Editing a 76-residue minibinder against a SpoIIAA-like protein

Target, the SpoIIAA-like protein from Halostagnicola kamekurae (possibly one domain of it): MPIAKVECVRSMLYTPLFTVDKEQLLWQECLCDLQSIAPDMAYYESDAITIEWDQSIEAVVMDWHSFASGDAYRNALEKGLDLVEEKGATNWLADLRDLGTVTQDDQEWTQEEWHPRAFDTTLSNIAVLQPESVVANMSVDDLVEEFGSNDNKSRIFSDRDEAESWLKAR

Starting binder, a helical minibinder: DKEEEFEKIKELLERKAEGGSEEERKNAKYQAEQFREMAEKKGISEKALKKLYNIFKGMTLNEVFFILFFLIMFQQ

Co-folded model of the target and the binder:
Amino acid sequence: MPIAKVECVRSMLYTPLFTVDKEQLLWQECLCDLQSIAPDMAYYESDAITIEWDQSIEAVVMDWHSFASGDAYRNALEKGLDLVEEKGATNWLADLRDLGTVTQDDQEWTQEEWHPRAFDTTLSNIAVLQPESVVANMSVDDLVEEFGSNDNKSRIFSDRDEAESWLKAR
Amino acid sequence: DKEEEFEKIKELLERKAEGGSEEERKNAKYQAEQFREMAEKKGISEKALKKLYNIFKGMTLNEVFFILFFLIMFQQ
Repeated sequence: MPIAKVECVRSMLYTPLFTVDKEQLLWQECLCDLQSIAPDMAYYESDAITIEWDQSIEAVVMDWHSFASGDAYRNALEKGLDLVEEKGATNWLADLRDLGTVTQDDQEWTQEEWHPRAFDTTLSNIAVLQPESVVANMSVDDLVEEFGSNDNKSRIFSDRDEAESWLKAR
Repeated sequence: DKEEEFEKIKELLERKAEGGSEEERKNAKYQAEQFREMAEKKGISEKALKKLYNIFKGMTLNEVFFILFFLIMFQQ
């Protein structure tokens, strides 16, 4: 297993795709091993976002890397919901620390098109990561509760581990 | 009264946007208006508005926008 796995991974890196048929059985076994121990591949990835499924917290994870607008923003949000539906997800973890300001047109689209779809899914708990400076005011959680419904379905964090622990306990 | 608190928040956002581009100043005004519409629909209390003002006072404009985005988009 260890030596064959290393050779399989190395061969995969240097073997042209058109030669796969000659070694298909070995490649299938190697690919299965990689999938069982390799980090999960992203469900969706662009310059602005990585979307993946995290089984350990049963969450769709939206990891924003930079500002996005228009199709880059909207397609990412739709892909997140596609994954929610595929997995039957109850939890959503959004890391917004690097997203920046959402444009006026994109906010309207999100409220009018994305939000109704999102709340017609299995999603029940939403954790949002914000910069520490945003969350450092201890009253933010109380304020969020005053602005939201009383069902406690969403919450702001600055620490990824805290957000994941909250989702796992839901 | 609530009208006074909304006006204080609007003025605060506009003050934070002073030295910025025309686009930034227009966006601050837009965000204040969107927040007001959401807050009126939800019946947000004067106490909550006073809390919000004090939180925003110590933040940069971008940090304020993060909170407003969350309140508008994820608290429905």

The target site combines a greasy patch with a polar, partly acidic rim. In the starting model, the binder's helix 4 does much of the work. Its Phe70 and Phe74 lie against the target's strands around Ile126, Val128 and Ile156, while Phe69 reaches Leu96, Val102 and Gln107. Glu63 hydrogen-bonds to the target's Ser133. From helices 2 and 3, Phe35, Met38 and Leu52 gather around the target's Phe147, and Lys51 forms a salt bridge with Glu146. Every structure and every outcome on this page comes from computation; nothing here has been measured at the bench. Each step changes the incumbent, meaning the best design so far, and an edit is carried forward only if the result is predicted to be better.

The first step is M73V, in binder helix 4. It is predicted to be advantageous, and the edited design becomes the incumbent. Met73 touches the target's Thr110 and Gln111; Val73 keeps only Thr110. Elsewhere, the binder's Ile55 picks up Leu143. The smaller side chain may simply suit this partly polar spot better, though the contacts alone do not settle it.

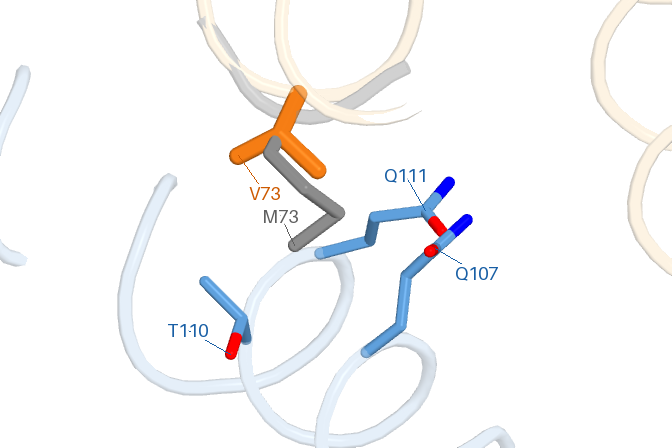
Close-up of M73V, with the old side chain gray, the new one orange and the target's Gln107, Thr110 and Gln111 blue. In every panel, a dashed line is a polar contact in that particular model; the discussion ignores those that don't recur across predictions.

Next comes Y30F, in binder helix 2. Predicted affinity rises by a large margin, and Phe30 joins the incumbent. Tyr30 rests on the target's Gln104 alone, whereas Phe30 spreads over Gln104, Gln107 and Glu108. The edit removes a hydroxyl and keeps the aromatic ring, so the broader contact made by that ring is a plausible reason for the gain.

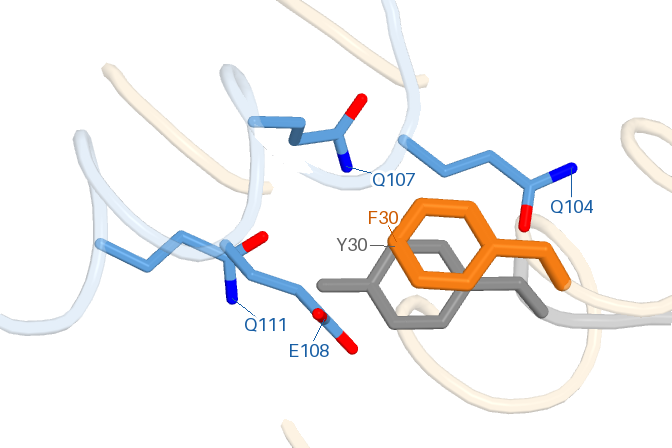
Close-up of Y30F, with the target's Gln104, Gln107, Glu108 and Gln111.

K42L also falls in binder helix 2. It is predicted to be badly damaging, so the incumbent keeps Lys42. The lysine side chain hydrogen-bonds to the backbone of the target's Phe147. With Leu42 the model no longer settles on a trustworthy placement, so there are no new contacts to read. Leucine cannot make that hydrogen bond, which probably contributes to the loss.

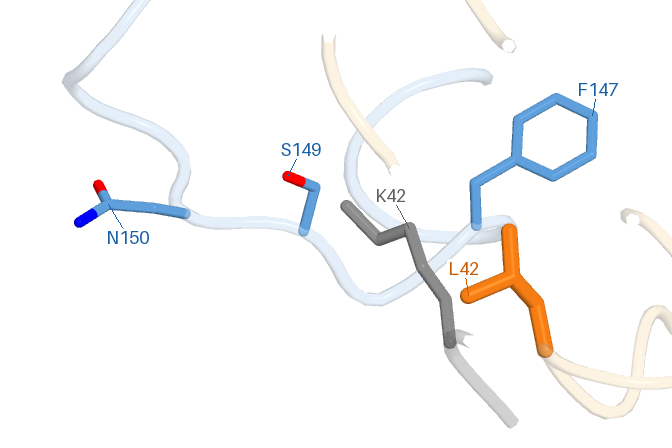
Close-up of K42L, with the target's Phe147, Ser149 and Asn150.

E63R swaps a negative charge for a positive one in binder helix 4. The result is a large predicted loss, and the edit is dropped. Glu63 hydrogen-bonds to the target's Ser133 and also lies against Val134. Arg63 gives no reliable binding pose. The likely inference is that this position depends on the interaction glutamate makes with Ser133.

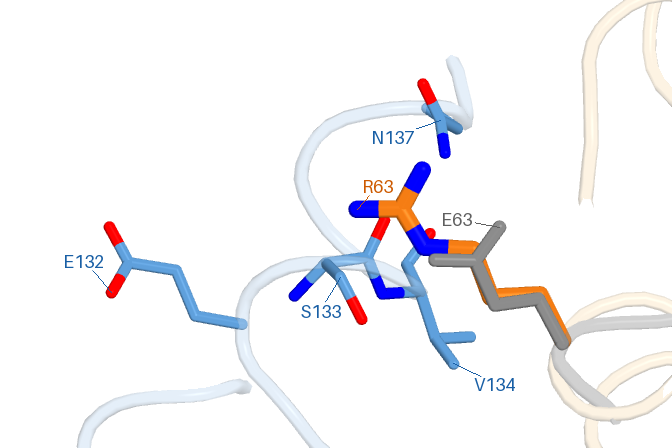
Close-up of E63R, the variant laid onto the earlier design's pose, with the target's Glu132, Ser133, Val134 and Asn137.

Q76Y changes the binder's C-terminal residue. Predicted affinity falls sharply, and Gln76 stays. On paper the contacts improve: Gln76 only touches the target's His115, while Tyr76 hydrogen-bonds to His115 through its own backbone, bonds to the backbone of Phe147 through its side chain, and lies against Phe147 as well. The contacts therefore do not explain the loss, a reminder that a longer contact list is not always a better design.

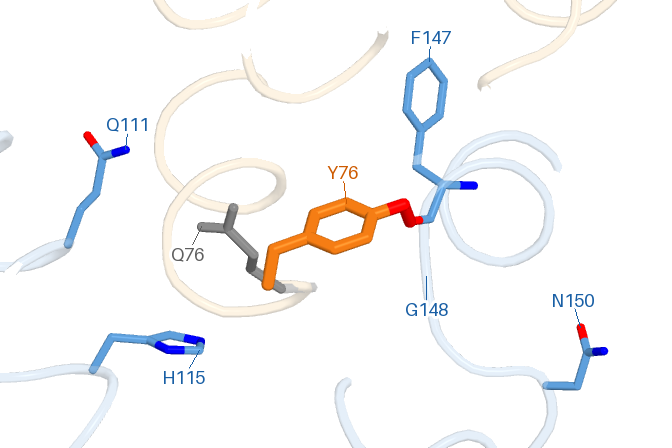
Close-up of Q76Y, with the target's Gln111, His115, Phe147, Gly148 and Asn150.

In binder helix 3, the edit is L52K. It is predicted to be severely damaging, and the incumbent is unchanged. Leu52 sits against the target's Leu143 in the incumbent, having leaned on Phe147 in the starting model. Lys52 leaves the binder without a dependable pose. A charged side chain is a poor match for such greasy neighbors, which probably accounts for much of the drop.

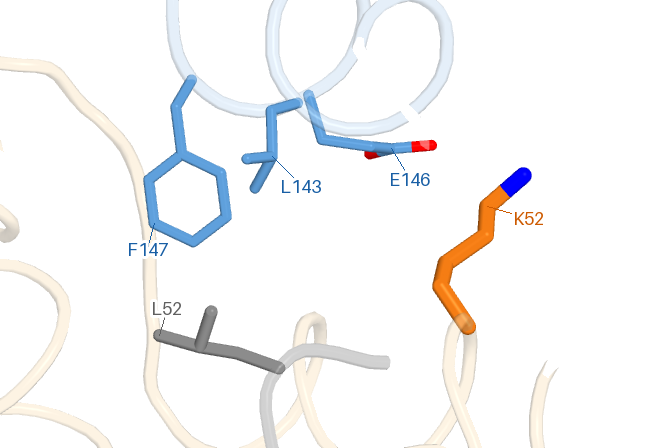
Close-up of L52K, the variant laid onto the earlier design's pose, with the target's Leu143, Glu146 and Phe147.

E63K returns to the glutamate in helix 4. Once more the predicted loss is large, and Glu63 remains. The bond to the target's Ser133 and the contact with Val134 are what is at stake, and Lys63, like Arg63, yields no pose worth trusting. Two different positive side chains fail here, which suggests that the charge reversal matters more than the exact shape of the replacement.

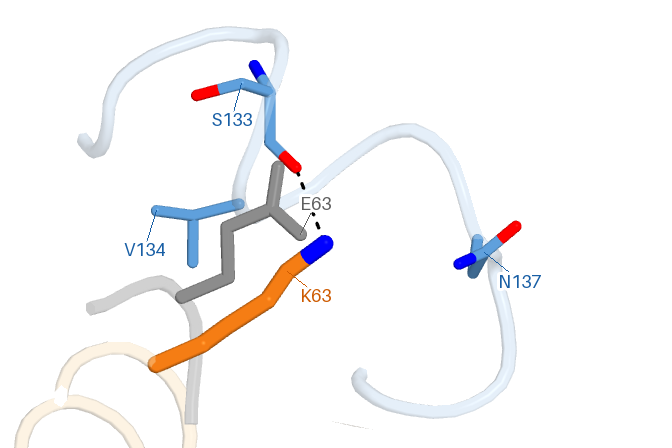
Close-up of E63K, with the target's Ser133, Val134 and Asn137.

Q75F lies in the binder's C-terminal loop. A predicted loss follows, plain but not among the largest, and the incumbent stands. The Gln75 side chain hydrogen-bonds to the backbone of the target's Ser154; Phe75 gives that up and rests on Val144 instead. The binder's Lys47 gains a salt bridge with Glu146, but Lys42 loses its bond to Phe147. Phenylalanine's side chain cannot hydrogen-bond as glutamine's does, which may be part of the cost.

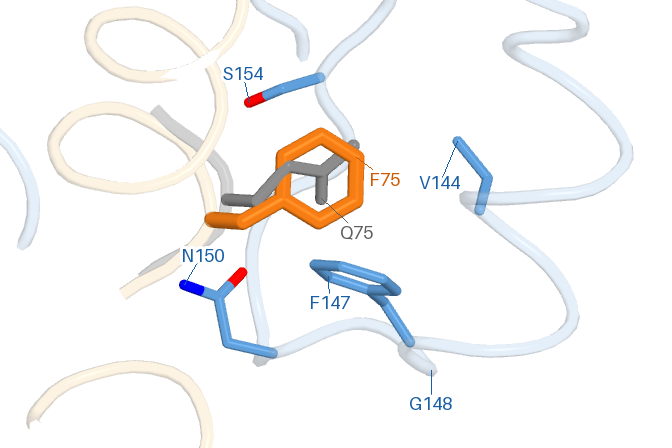
Close-up of Q75F, with the target's Val144, Phe147, Gly148, Asn150 and Ser154.

F69L trims an aromatic side chain in binder helix 4. It is predicted to be very damaging and is not kept. Phe69 fills a spot formed by the target's Leu96, Val102 and Gln107. Leu69 holds no lasting contact with the target, and the whole binder shifts, losing polar contacts made by Gln34, Lys42 and Lys51. Leucine is greasy too, so the smaller, non-aromatic shape is the likelier problem.

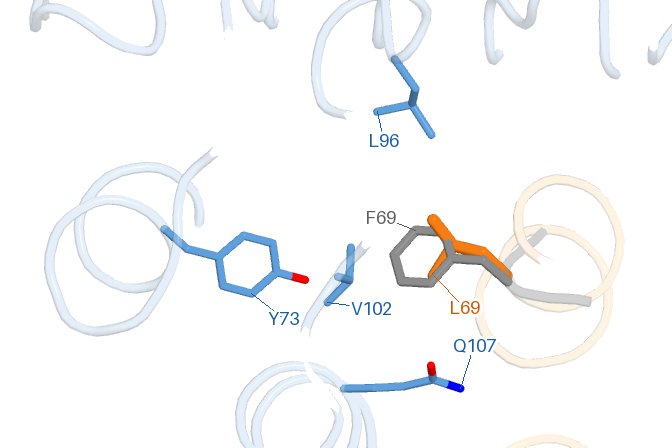
Close-up of F69L, with the target's Tyr73, Leu96, Val102 and Gln107.

V73L revisits the position changed in the first step. Here predicted affinity falls a long way, and Val73 stays. Val73 makes only light contact with the target's Gln107, Thr110, Gln111 and His115, and Leu73 produces no pose that can be relied on. Size alone is not a full explanation, since the starting design carried the long side chain of methionine here and still gave a readable interface.

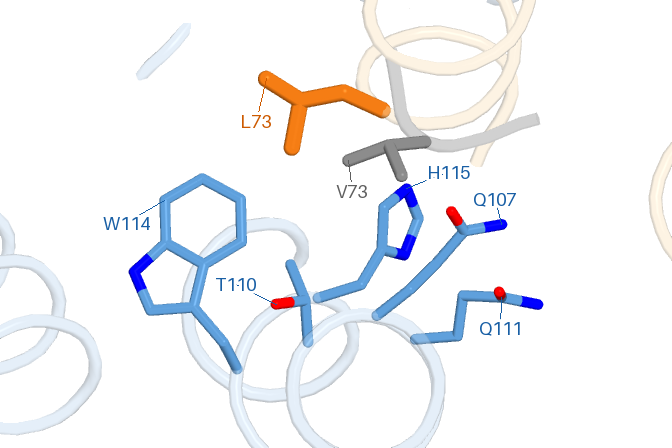
Close-up of V73L, the variant laid onto the earlier design's pose, with the target's Gln107, Thr110, Gln111, Trp114 and His115.

F66Q puts a polar side chain into binder helix 4. This is a predicted gain, and Gln66 enters the incumbent. Phe66 touches the target's Gln130, Pro131 and Val134, with a backbone hydrogen bond to Gln130; Gln66 keeps only Val134. In exchange, the binder's Asn62 hydrogen-bonds to Thr101 and Phe65 now touches Thr101, while Lys51 loses its salt bridge with Glu146. The new contacts nearby may offset those given up, but this is a tentative reading.

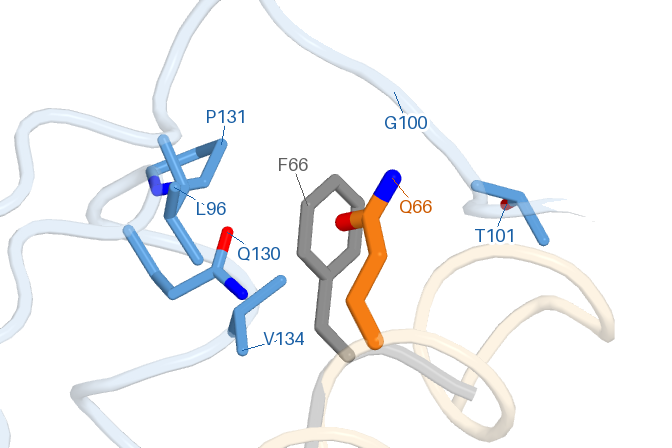
Close-up of F66Q, with the target's Leu96, Gly100, Thr101, Gln130, Pro131 and Val134.

F65N, one residue earlier, is predicted to be damaging, and the incumbent retains Phe65. Both side chains touch the target's Thr101, but with Asn65 the neighboring Asn62 loses its hydrogen bond to that threonine. Gln66 regains a backbone bond to Gln130, evidently not enough to compensate. Asparagine offers less surface than phenylalanine, a possible reason for the loss.

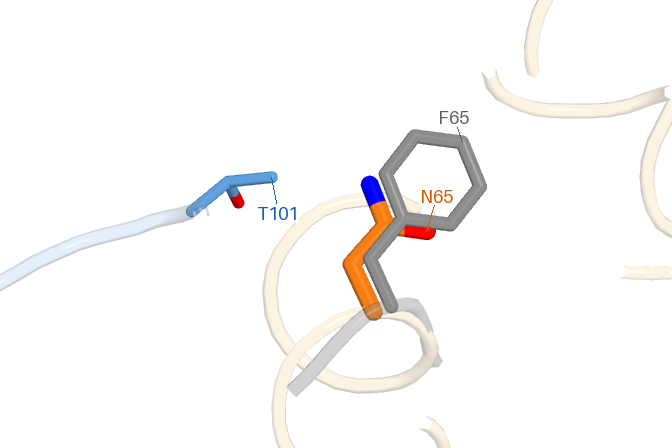
Close-up of F65N, with the target's Thr101.

F69T is a second edit at the aromatic position in helix 4. The predicted loss is again large, so Phe69 stays. Of the target residues Phe69 covers, Thr69 keeps only Val102, dropping Leu96 and Gln107. Contacts from Gln66 to Val134 and from Phe74 to Ile126 disappear too. As with leucine, the replacement is smaller and lacks the ring, which fits the idea that this spot needs a large aromatic group.

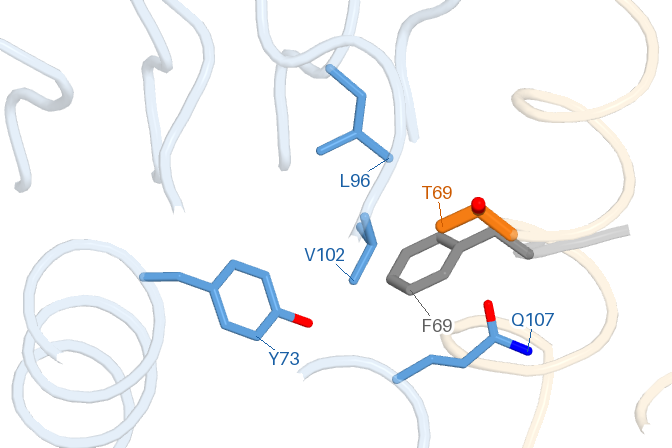
Close-up of F69T, with the target's Tyr73, Leu96, Val102 and Gln107.

F30Y reverses the earlier edit in helix 2, now with Gln66 in place. It is predicted to be neutral, about level with the incumbent, which keeps Phe30. Tyr30 holds the target's Gln104, Gln107 and Glu108 just as Phe30 does, and adds a hydrogen bond to Gln111. The extra bond brings no clear predicted benefit. When both rings reach the same three residues, the hydroxyl seems to matter little.

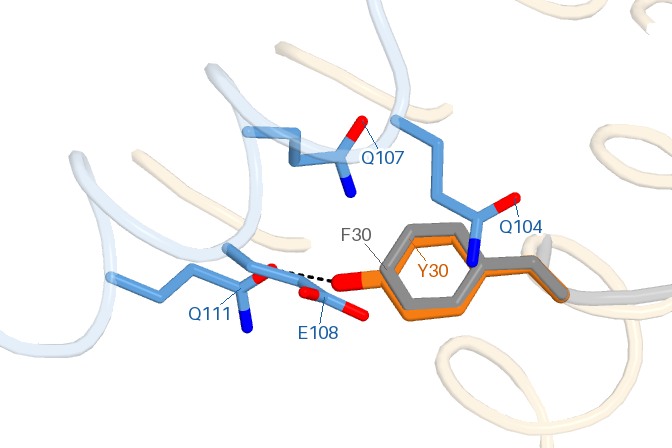
Close-up of F30Y, with the target's Gln104, Gln107, Glu108 and Gln111.

K42E reverses the charge at the helix 2 lysine. Predicted affinity falls, and the edit is set aside. Lys42 bonds to the backbone of the target's Phe147 and lies along its side chain; Glu42 manages only a faint contact with Ser149. The binder's Leu52 also comes away from Phe147. Neither leucine nor glutamate preserves the lysine's hydrogen bond, a likely common thread.

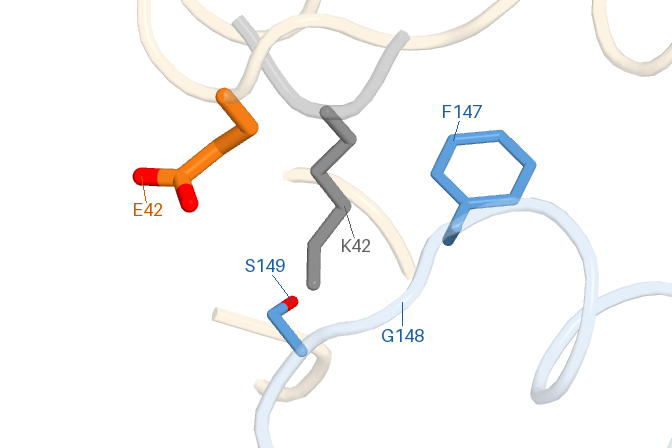
Close-up of K42E, with the target's Phe147, Gly148 and Ser149.

F74H exchanges one ring for a smaller, more polar one in binder helix 4. It is predicted to be highly damaging, and Phe74 stays. Phe74 sits among the target's Trp114, Ile126 and Val128, with a backbone hydrogen bond to Ser154. His74 keeps that bond and Val128 but loses Trp114 and Ile126. A more polar ring is probably a weaker match for these greasy residues.

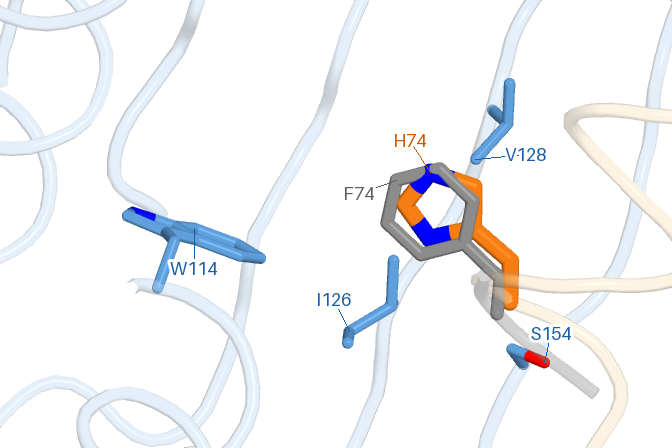
Close-up of F74H, with the target's Trp114, Ile126, Val128 and Ser154.

Q76H goes back to the C-terminal residue. The outcome is a predicted loss, and Gln76 is kept. Gln76 rests on the target's His115, whereas His76 turns up against Phe119. The contact has moved rather than vanished, and the contacts do not make clear why that should cost affinity.

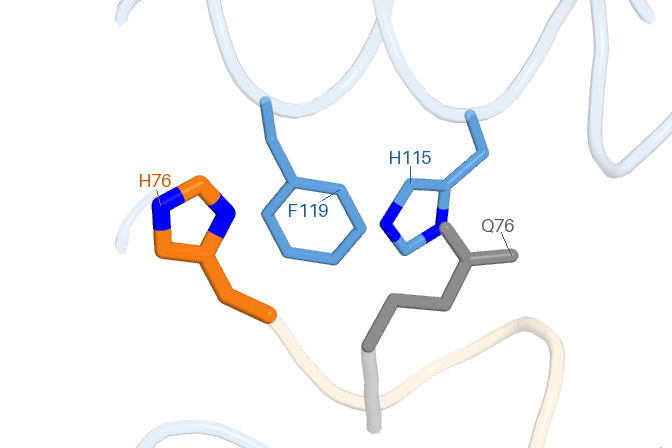
Close-up of Q76H, the old binder laid onto the new pose, with the target's His115 and Phe119.

The best design overall is therefore the incumbent left after F66Q, which carries Y30F + F66Q + M73V and is predicted to be far better than the start: DKEEEFEKIKELLERKAEGGSEEERKNAKFQAEQFREMAEKKGISEKALKKLYNIFKGMTLNEVFQILFFLIVFQQ

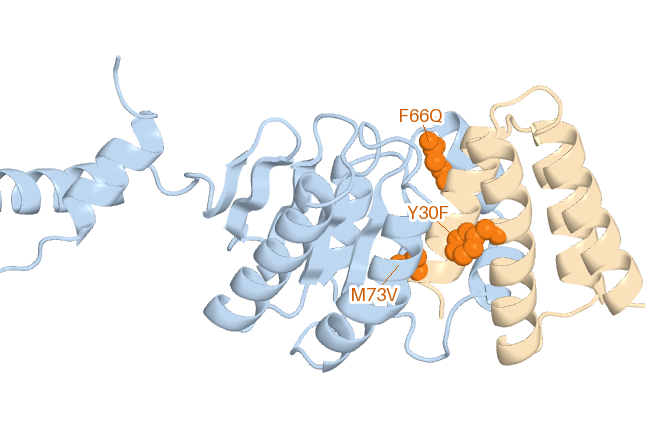
The whole final complex, with the target pale blue, the binder pale orange and the side chains that differ from the start shown as orange spheres.

Taken together, the predictions favor a binder that keeps large aromatic side chains on helix 4. Position 69 wants phenylalanine against the target's Leu96, Val102 and Gln107, since leucine and threonine both cost a great deal. Position 74 wants phenylalanine against Trp114, Ile126 and Val128, and histidine is a poor substitute. Phe65 is preferred over asparagine beside Thr101. Phe70, which meets Val128 and Ile156, was never varied, so its importance is inferred from contacts alone.

Not every place on that helix wants a bulky, greasy group. Glutamine is favored over phenylalanine at position 66, and valine over methionine or leucine at position 73, although those two comparisons were made in different backgrounds. Position 63 calls for glutamate near Ser133; arginine and lysine should be avoided.

Around the target's Phe147, position 42 favors lysine, which can bond to the backbone there, over leucine or glutamate. Position 52 favors leucine over a charged lysine. Position 30 wants an aromatic ring over Gln104, Gln107 and Glu108: phenylalanine is strongly preferred in the earlier background, but tyrosine does about as well once Gln66 is present. At the C-terminal end, glutamine is the better predicted choice at 75 and 76. Aromatic replacements there are disfavored even when they add contacts, and at position 76 the reason remains open.